# Side-chain requirements of a minibinder for a bacterial Aha1-like domain

A site that mixes exposed nonpolar loops with charged helical surfaces poses a chemical problem: a binder must cover the former without depriving nearby polar groups of partners. The target here, a bacterial Activator of Hsp90 ATPase homologue 1/2-like C-terminal domain-containing protein, presented such a site to a 76-residue minibinder.

Target sequence: MTDREGKLTIEGDLAVLRFERRLPYPVEAVWAAITDPQQRGQWLGETTIDAREGGRIEMIPDGPGVPTEHKKMTGRIRVWDPPRVFEHEWHQPILAETGSVRYELTPDGEGTVLRFTHRGLTPRDGQGFLPGTHAFFDRMEAYLAGEPLPDWATRYQEVARSKNGGTNHA

Starting binder: SEHKRKMDAAYKLFDEAMAILNKLRADPERAKDPEVIRLYNQTRELYKDLYFGLIPVDDVTAQIEVLLAQTKAVAA

Predicted complex (target, then binder):
Amino acid sequence: MTDREGKLTIEGDLAVLRFERRLPYPVEAVWAAITDPQQRGQWLGETTIDAREGGRIEMIPDGPGVPTEHKKMTGRIRVWDPPRVFEHEWHQPILAETGSVRYELTPDGEGTVLRFTHRGLTPRDGQGFLPGTHAFFDRMEAYLAGEPLPDWATRYQEVARSKNGGTNHA
Amino acid sequence: SEHKRKMDAAYKLFDEAMAILNKLRADPERAKDPEVIRLYNQTRELYKDLYFGLIPVDDVTAQIEVLLAQTKAVAA
Repeated sequence: MTDREGKLTIEGDLAVLRFERRLPYPVEAVWAAITDPQQRGQWLGETTIDAREGGRIEMIPDGPGVPTEHKKMTGRIRVWDPPRVFEHEWHQPILAETGSVRYELTPDGEGTVLRFTHRGLTPRDGQGFLPGTHAFFDRMEAYLAGEPLPDWATRYQEVARSKNGGTNHA
Repeated sequence: SEHKRKMDAAYKLFDEAMAILNKLRADPERAKDPEVIRLYNQTRELYKDLYFGLIPVDDVTAQIEVLLAQTKAVAA
């Protein structure tokens, strides 16, 4: 299992989704891609953000083909420590629990290691979010590379099939 | 695209089912009905399958059509 592909770990009644991606870009560039609404809107979704601890964030994901009111993400920012740590609550109507996401950026030579954590998912919701978050990070990398972004729904299906075929059930 | 048209059609069926179910659940006497509880729970879980795209949209549509018919019958 590679860190790029993501990992869902069951912890009691909840799950934690983690990704680690090595990006050949400076921390400031990766930080901007994640936090600047104009850049973030290219790969993740239209975002309104009061960029400070305690500020509100709202985002409409650019992937799921459901109406906005069913997918709009809302939350409060818990940590705003540019250009290293961005953590905020993550609520959507389809989720059983309000959780949180955390982006941690560490310089790695001239590049950056991104560590992403999504906590507070139920196992059912985590299984659904694993391919979706993978697809969004593939889109972020294409955005940073100046390449055409993969279609989220198509990429989601490819990743979901690969992860099912990669289970120990052969 | 055809996929988007199928998704849109499925959403309309879910919206119709949820509208009826939410109206039933707003009435304390109907909210206790085990069939209303079952239909609500099953419809919500099926909606996640549509949302995440883990089941083909045609299969989700077939299932929501059954749930919607059952929901209309309970509401009548």

Initially, the binder's Tyr11, on helix 1, rested on the target loop from Gly65 to Pro67. On binder helix 3, Tyr47, Tyr51 and Phe52 supplied aromatic packing, while Glu45, Lys48 and Asp49 formed salt bridges with target Arg124 or Asp125. Each step made one substitution in the current lead, the best design up to that point, and was compared with it. All structures and outcomes were computational predictions, assessed at the interface rather than measured.

Step 1. D15W weakened predicted affinity for the target. The binder's Asp15, on helix 1, had only grazed target His70, and with tryptophan there the binder could not be placed with confidence. A bulky indole may have been hard to accommodate at this polar edge, and aspartate was retained.

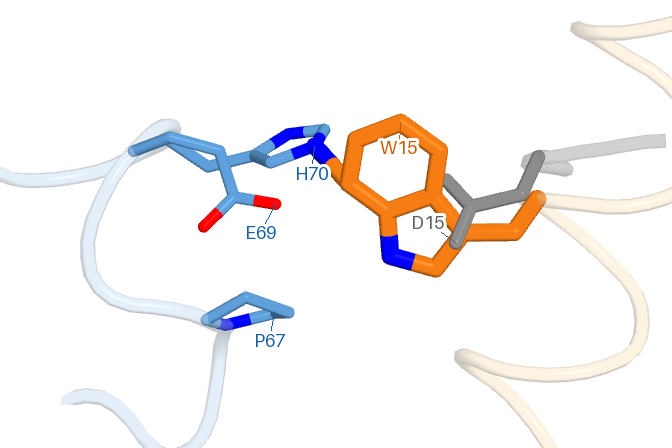
D15W near target Pro67, Glu69 and His70, with the old side chain gray, the new one orange and target residues blue. The close-ups each come from a single predicted structure, whose polar contacts are dashed; the text follows the consensus of the predictions, so the two can differ.

Step 2. The sequence containing R44F was predicted to bind more tightly. On binder helix 3, Arg44 had merely brushed target Pro93, whereas phenylalanine lay against Ile94, probably a better match for this nonpolar loop. The binder's Tyr47 also gained contact with Pro93, while its Phe14 packed against target His70 and its Asp15 formed a hydrogen bond to the same histidine. This variant became the current lead.

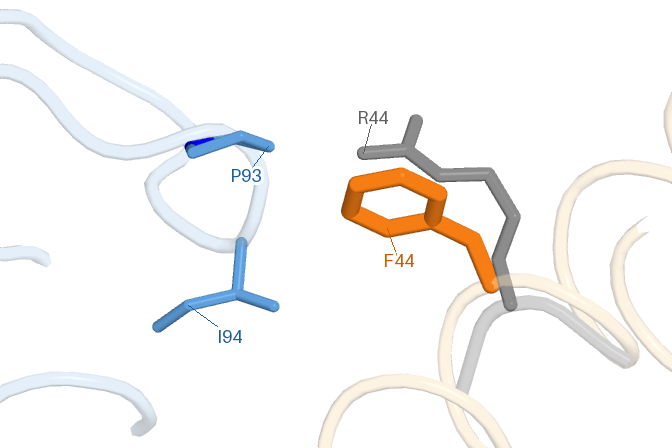
R44F beside target Pro93 and Ile94.

Step 3. Introduced into this binder, D49P was a large setback for predicted binding. The binder's Asp49 had formed a salt bridge with target Arg124, and the variant yielded no reliable binding arrangement. Proline both removed the charge and probably distorted helix 3, since it lacks a backbone amide hydrogen. The two effects could not be separated, and the substitution was discarded.

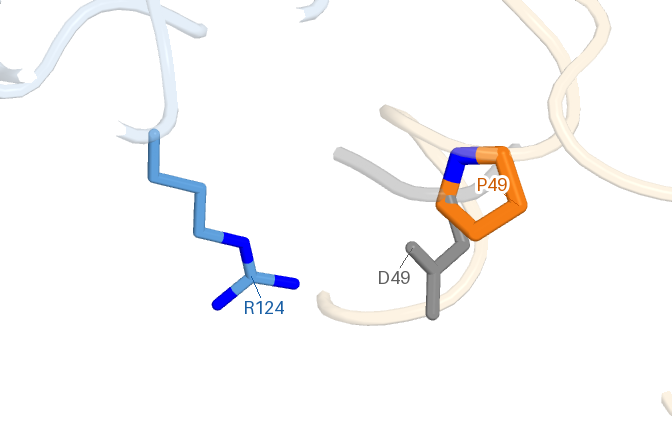
D49P beside target Arg124.

Step 4. Introducing F44M into the binder lowered its computed affinity. Methionine gave up the packing against target Ile94 and only skimmed Pro93. The binder's Phe14 and Tyr47 lost their respective contacts with target His70 and Pro93, although its Glu45 gained packing against Arg124. Hydrophobicity alone therefore seemed insufficient, perhaps because a flexible chain covered the loop less well than a flat ring. Phe44 stayed.

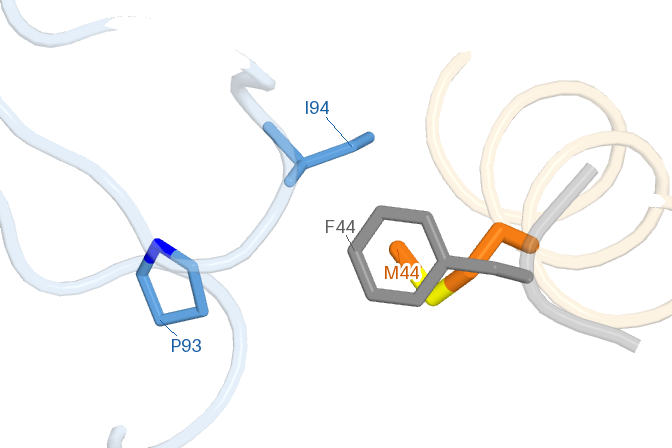
F44M beside target Pro93 and Ile94.

Step 5. Swapping in D8W left the design an about equally good binder in the prediction. Asp8, on binder helix 1, had scarcely reached target Pro67, whereas tryptophan covered Gly65, Val66 and Pro67. Meanwhile the binder's Leu54 lost contact with target Tyr156, possibly offsetting the added packing. The current lead was unchanged.

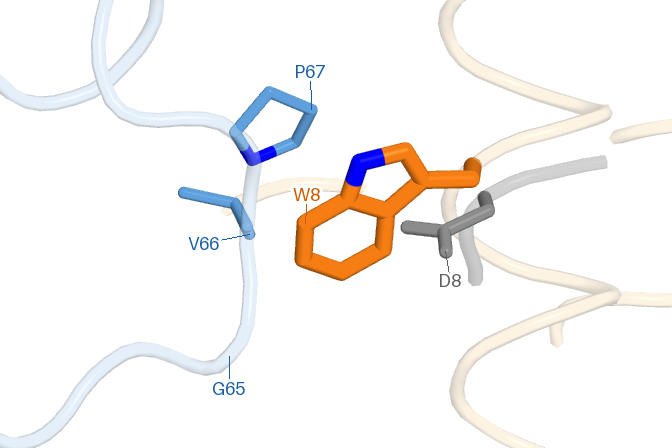
D8W with target Gly65, Val66 and Pro67.

Step 6. F52W improved predicted affinity for the target. On binder helix 3, tryptophan preserved the phenylalanine's contacts with target Ile94, Gly128 and Phe129, extended to Trp152 and Tyr156, and added a backbone hydrogen bond to Tyr156. The larger ring plausibly filled this aromatic region more completely. Elsewhere, the binder's Phe44 reached target Ala96, while its Phe14 and Leu54 lost packing against His70 and Tyr156, respectively. F52W was carried forward alongside R44F.

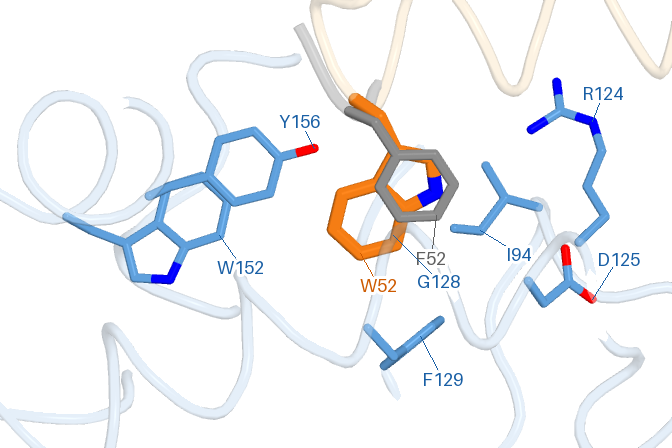
F52W among target residues including Ile94, Phe129, Trp152 and Tyr156.

Step 7. The sequence containing M7Q was predicted to bind more loosely. At this position on binder helix 1, both side chains made only glancing contact with target Gly65 and Val66, so local contacts did not explain the result. Farther away, the binder's Lys48 lost packing against target Ile94 and its Trp52 lost the backbone hydrogen bond to Tyr156, although its Phe14 regained contact with His70. The effect may have been indirect, and Met7 was kept.

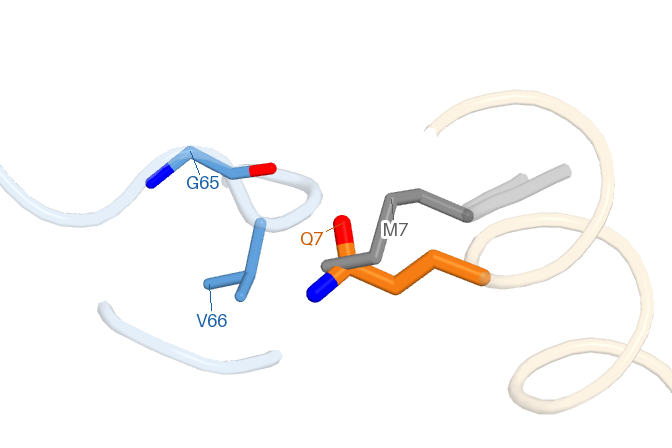
M7Q near target Gly65 and Val66.

Step 8. In this binder, Y11R was a severe setback for modelled binding. The binder's Tyr11 had lain across target Val66, Pro67 and His70, and with arginine no dependable complex emerged. A flexible, charged side chain was presumably a poor replacement for a ring on this largely nonpolar patch. The current lead stood.

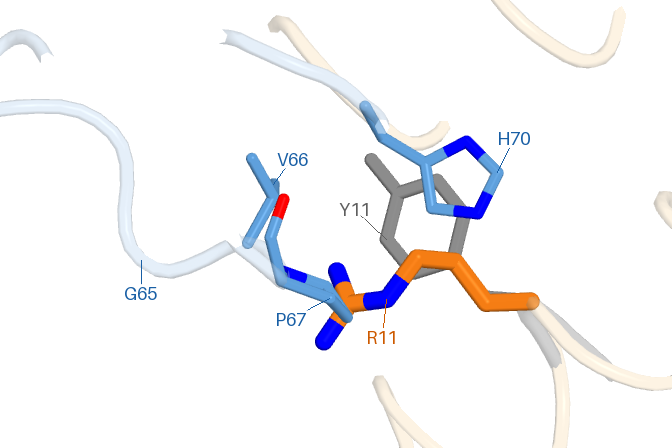
Y11R, laid onto the earlier design's pose, with target Gly65, Val66, Pro67 and His70.

Step 9. Introducing Y11L lowered the binder's predicted affinity. Like tyrosine, leucine contacted target Val66, Pro67 and His70, but the binder's Lys48 no longer packed against Ile94, and its Trp52 lost the backbone hydrogen bond to Tyr156. A smaller nonpolar group could apparently occupy the patch without supporting the wider interface as well, so tyrosine remained.

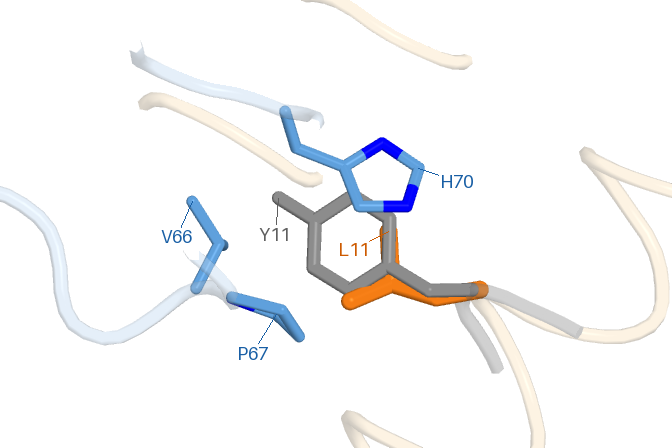
Y11L with target Val66, Pro67 and His70.

Step 10. Swapping in F44Y left the design a far weaker binder in the prediction. The binder's Tyr44 kept the packing against target Ile94 and Ala96 and added hydrogen bonds to the backbone of Pro93 and Leu95, so the contacts alone did not account for the loss. Removing water from the hydroxyl, or making room for it, may have cost more than those bonds returned. Phe44 was retained.

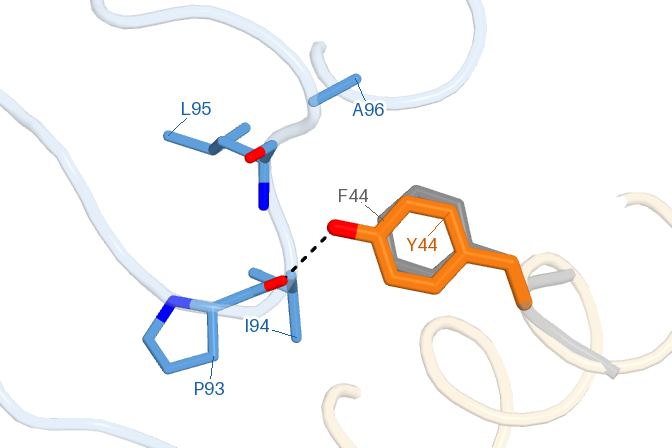
F44Y with target Pro93, Ile94, Leu95 and Ala96.

Step 11. D15V greatly weakened predicted affinity for the target. The binder's Asp15 had been hydrogen-bonded to target His70, despite lying near the like charge of Glu69, whereas valine made only marginal contact with the histidine. Together with the tryptophan result, this suggested that a small polar partner for His70 mattered more than relief of charge repulsion. Asp15 stayed.

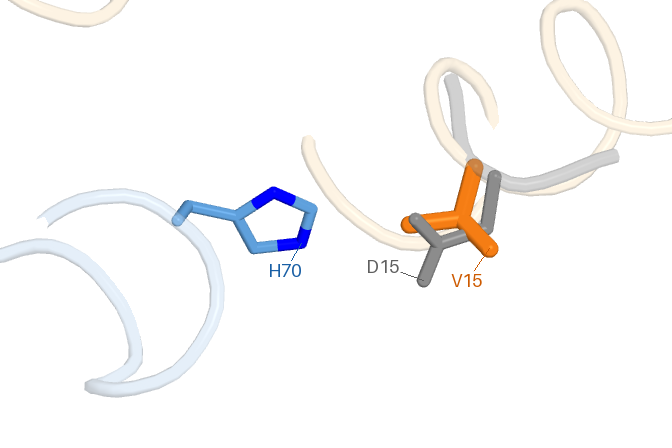
D15V beside target His70.

Step 12. The sequence containing V74A was computed to bind more tightly. Neither residue, on binder helix 4, made persistent contact with the target, leaving the gain unexplained by the interface. Alanine favors helices more than valine does and may have steadied the fold. The variant became the current lead.

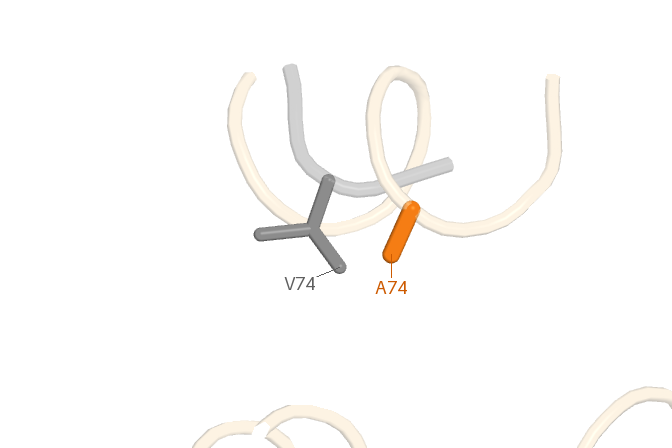
V74A, with no target residue close enough to be drawn.

Step 13. Introduced into this binder, M18K was an improvement for predicted binding. Neither methionine nor lysine engaged the target consistently from this position on helix 1, so direct contacts offered no explanation. Longer-range electrostatics or better solvation of the binder's surface may have contributed. The substitution was carried forward.

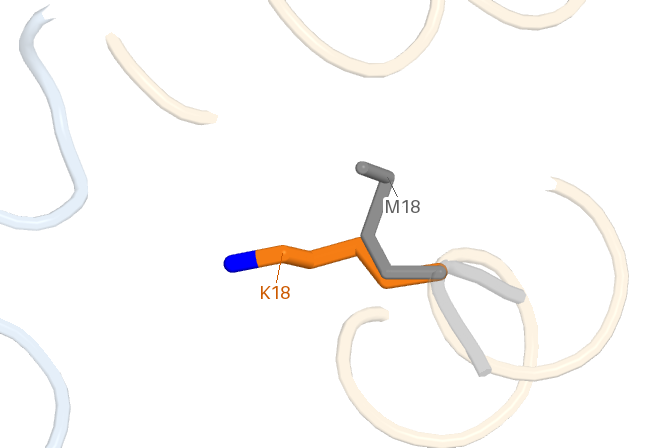
M18K, with no target residue near enough to be shown.

Step 14. Introducing Y11N into the binder lowered its expected affinity. Asparagine kept contact with target Pro67 but gave up Val66 and His70. The binder's Tyr47 lost its hydrogen bond to His70 and its packing against Pro93, and its Trp52 lost the backbone hydrogen bond to Tyr156 while gaining contact with Asp125. The short polar amide probably covered too little of the patch, and it was not adopted.

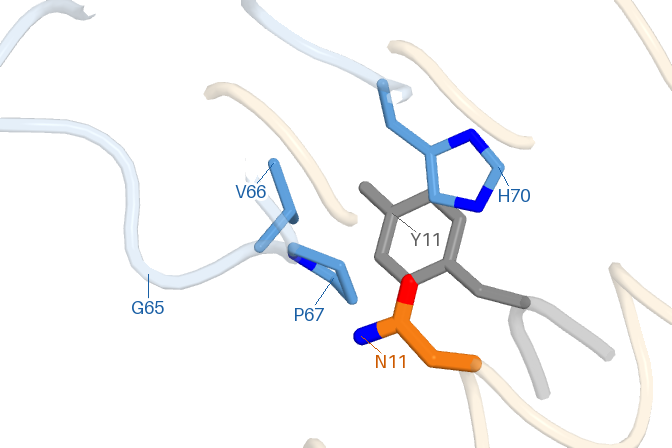
Y11N with target Gly65, Val66, Pro67 and His70.

Step 15. Swapping in Y11K made the design a much weaker binder by prediction. Where the binder's Tyr11 had covered target Val66, Pro67 and His70, lysine left the mode of binding uncertain altogether. The parallel with arginine suggested that a long cationic chain suited this position even less than the neutral replacements did. Tyrosine was kept.

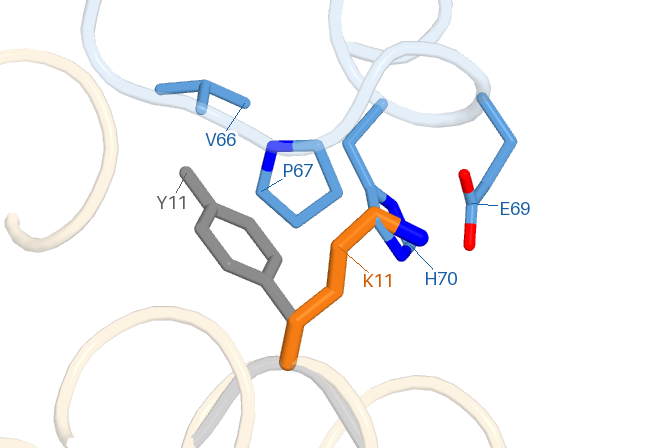
Y11K, laid onto the earlier design's pose, with target Val66, Pro67, Glu69 and His70.

Step 16. Y47F sharply weakened predicted affinity for the target. On binder helix 3, phenylalanine still lay against target His70 and Ile94, but the hydrogen bond to His70 and the packing against Pro93 disappeared. Because only the hydroxyl had been removed, its hydrogen bond probably helped to anchor the ring. Tyr47 was retained.

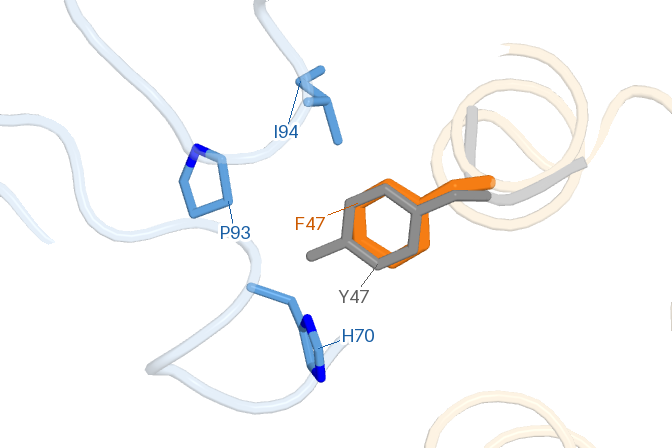
Y47F with target His70, Pro93 and Ile94.

Step 17. The sequence containing N22D was predicted to bind about as tightly as the current lead. Neither side chain, on binder helix 1, held a lasting contact with the target, and the added charge was presumably too remote to matter. The substitution was not taken up.

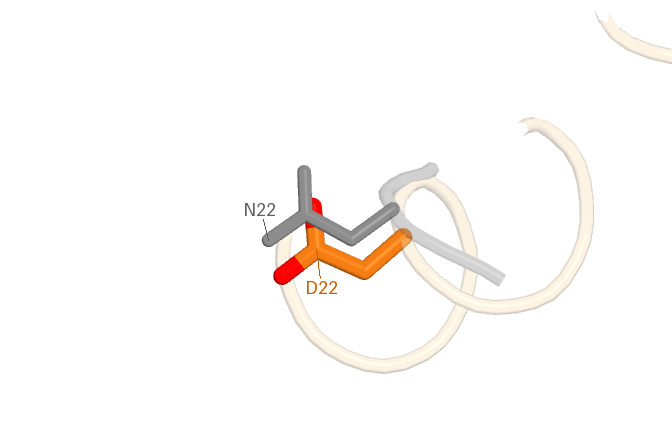
N22D, with no target residue close enough to be drawn.

The best design overall combined R44F, F52W, V74A and M18K. It was predicted to bind far better than the starting binder, and its interface was modelled with confidence.

Final binder: SEHKRKMDAAYKLFDEAKAILNKLRADPERAKDPEVIRLYNQTFELYKDLYWGLIPVDDVTAQIEVLLAQTKAAAA

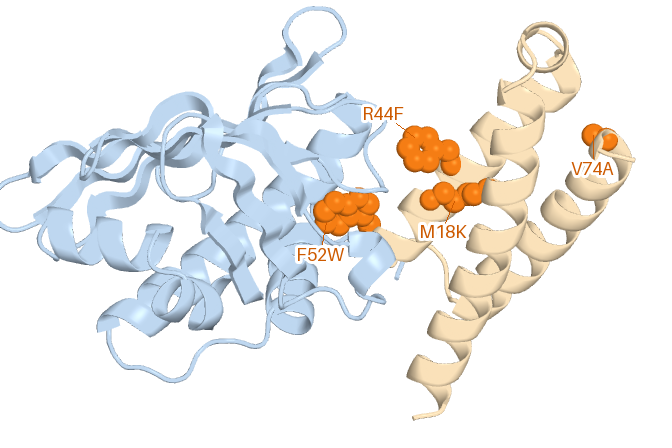
The final complex, with the target pale blue, the binder pale orange and side chains that differ from the start as orange spheres.

Taken together, the predictions favored an aromatic face on binder helix 3, with each ring matched to its surroundings. Position 44 did best with phenylalanine against target Ile94, Leu95 and Ala96, position 47 with a tyrosine that could hydrogen-bond to His70, and position 52 with a tryptophan reaching from Ile94 to Phe129 and Tyr156. On binder helix 1, they favored Tyr11 over target Val66 and Pro67, and Asp15 as a partner for His70. The binder's Tyr51 also packed against the target loops and hydrogen-bonded to Gln92, its Glu45 and Asp49 paired with Arg124, and its Lys48 paired with Asp125, although of these only Asp49 was varied.

Away from the interface, the predictions preferred Met7, Lys18 and Ala74 in the binder, for uncertain reasons. They disfavored smaller or, especially, cationic residues at position 11, hydrophobic replacements at position 15 and proline at position 49. They also disfavored treating phenylalanine and tyrosine as interchangeable, since adding a hydroxyl at position 44 and removing one at position 47 each carried a large predicted cost.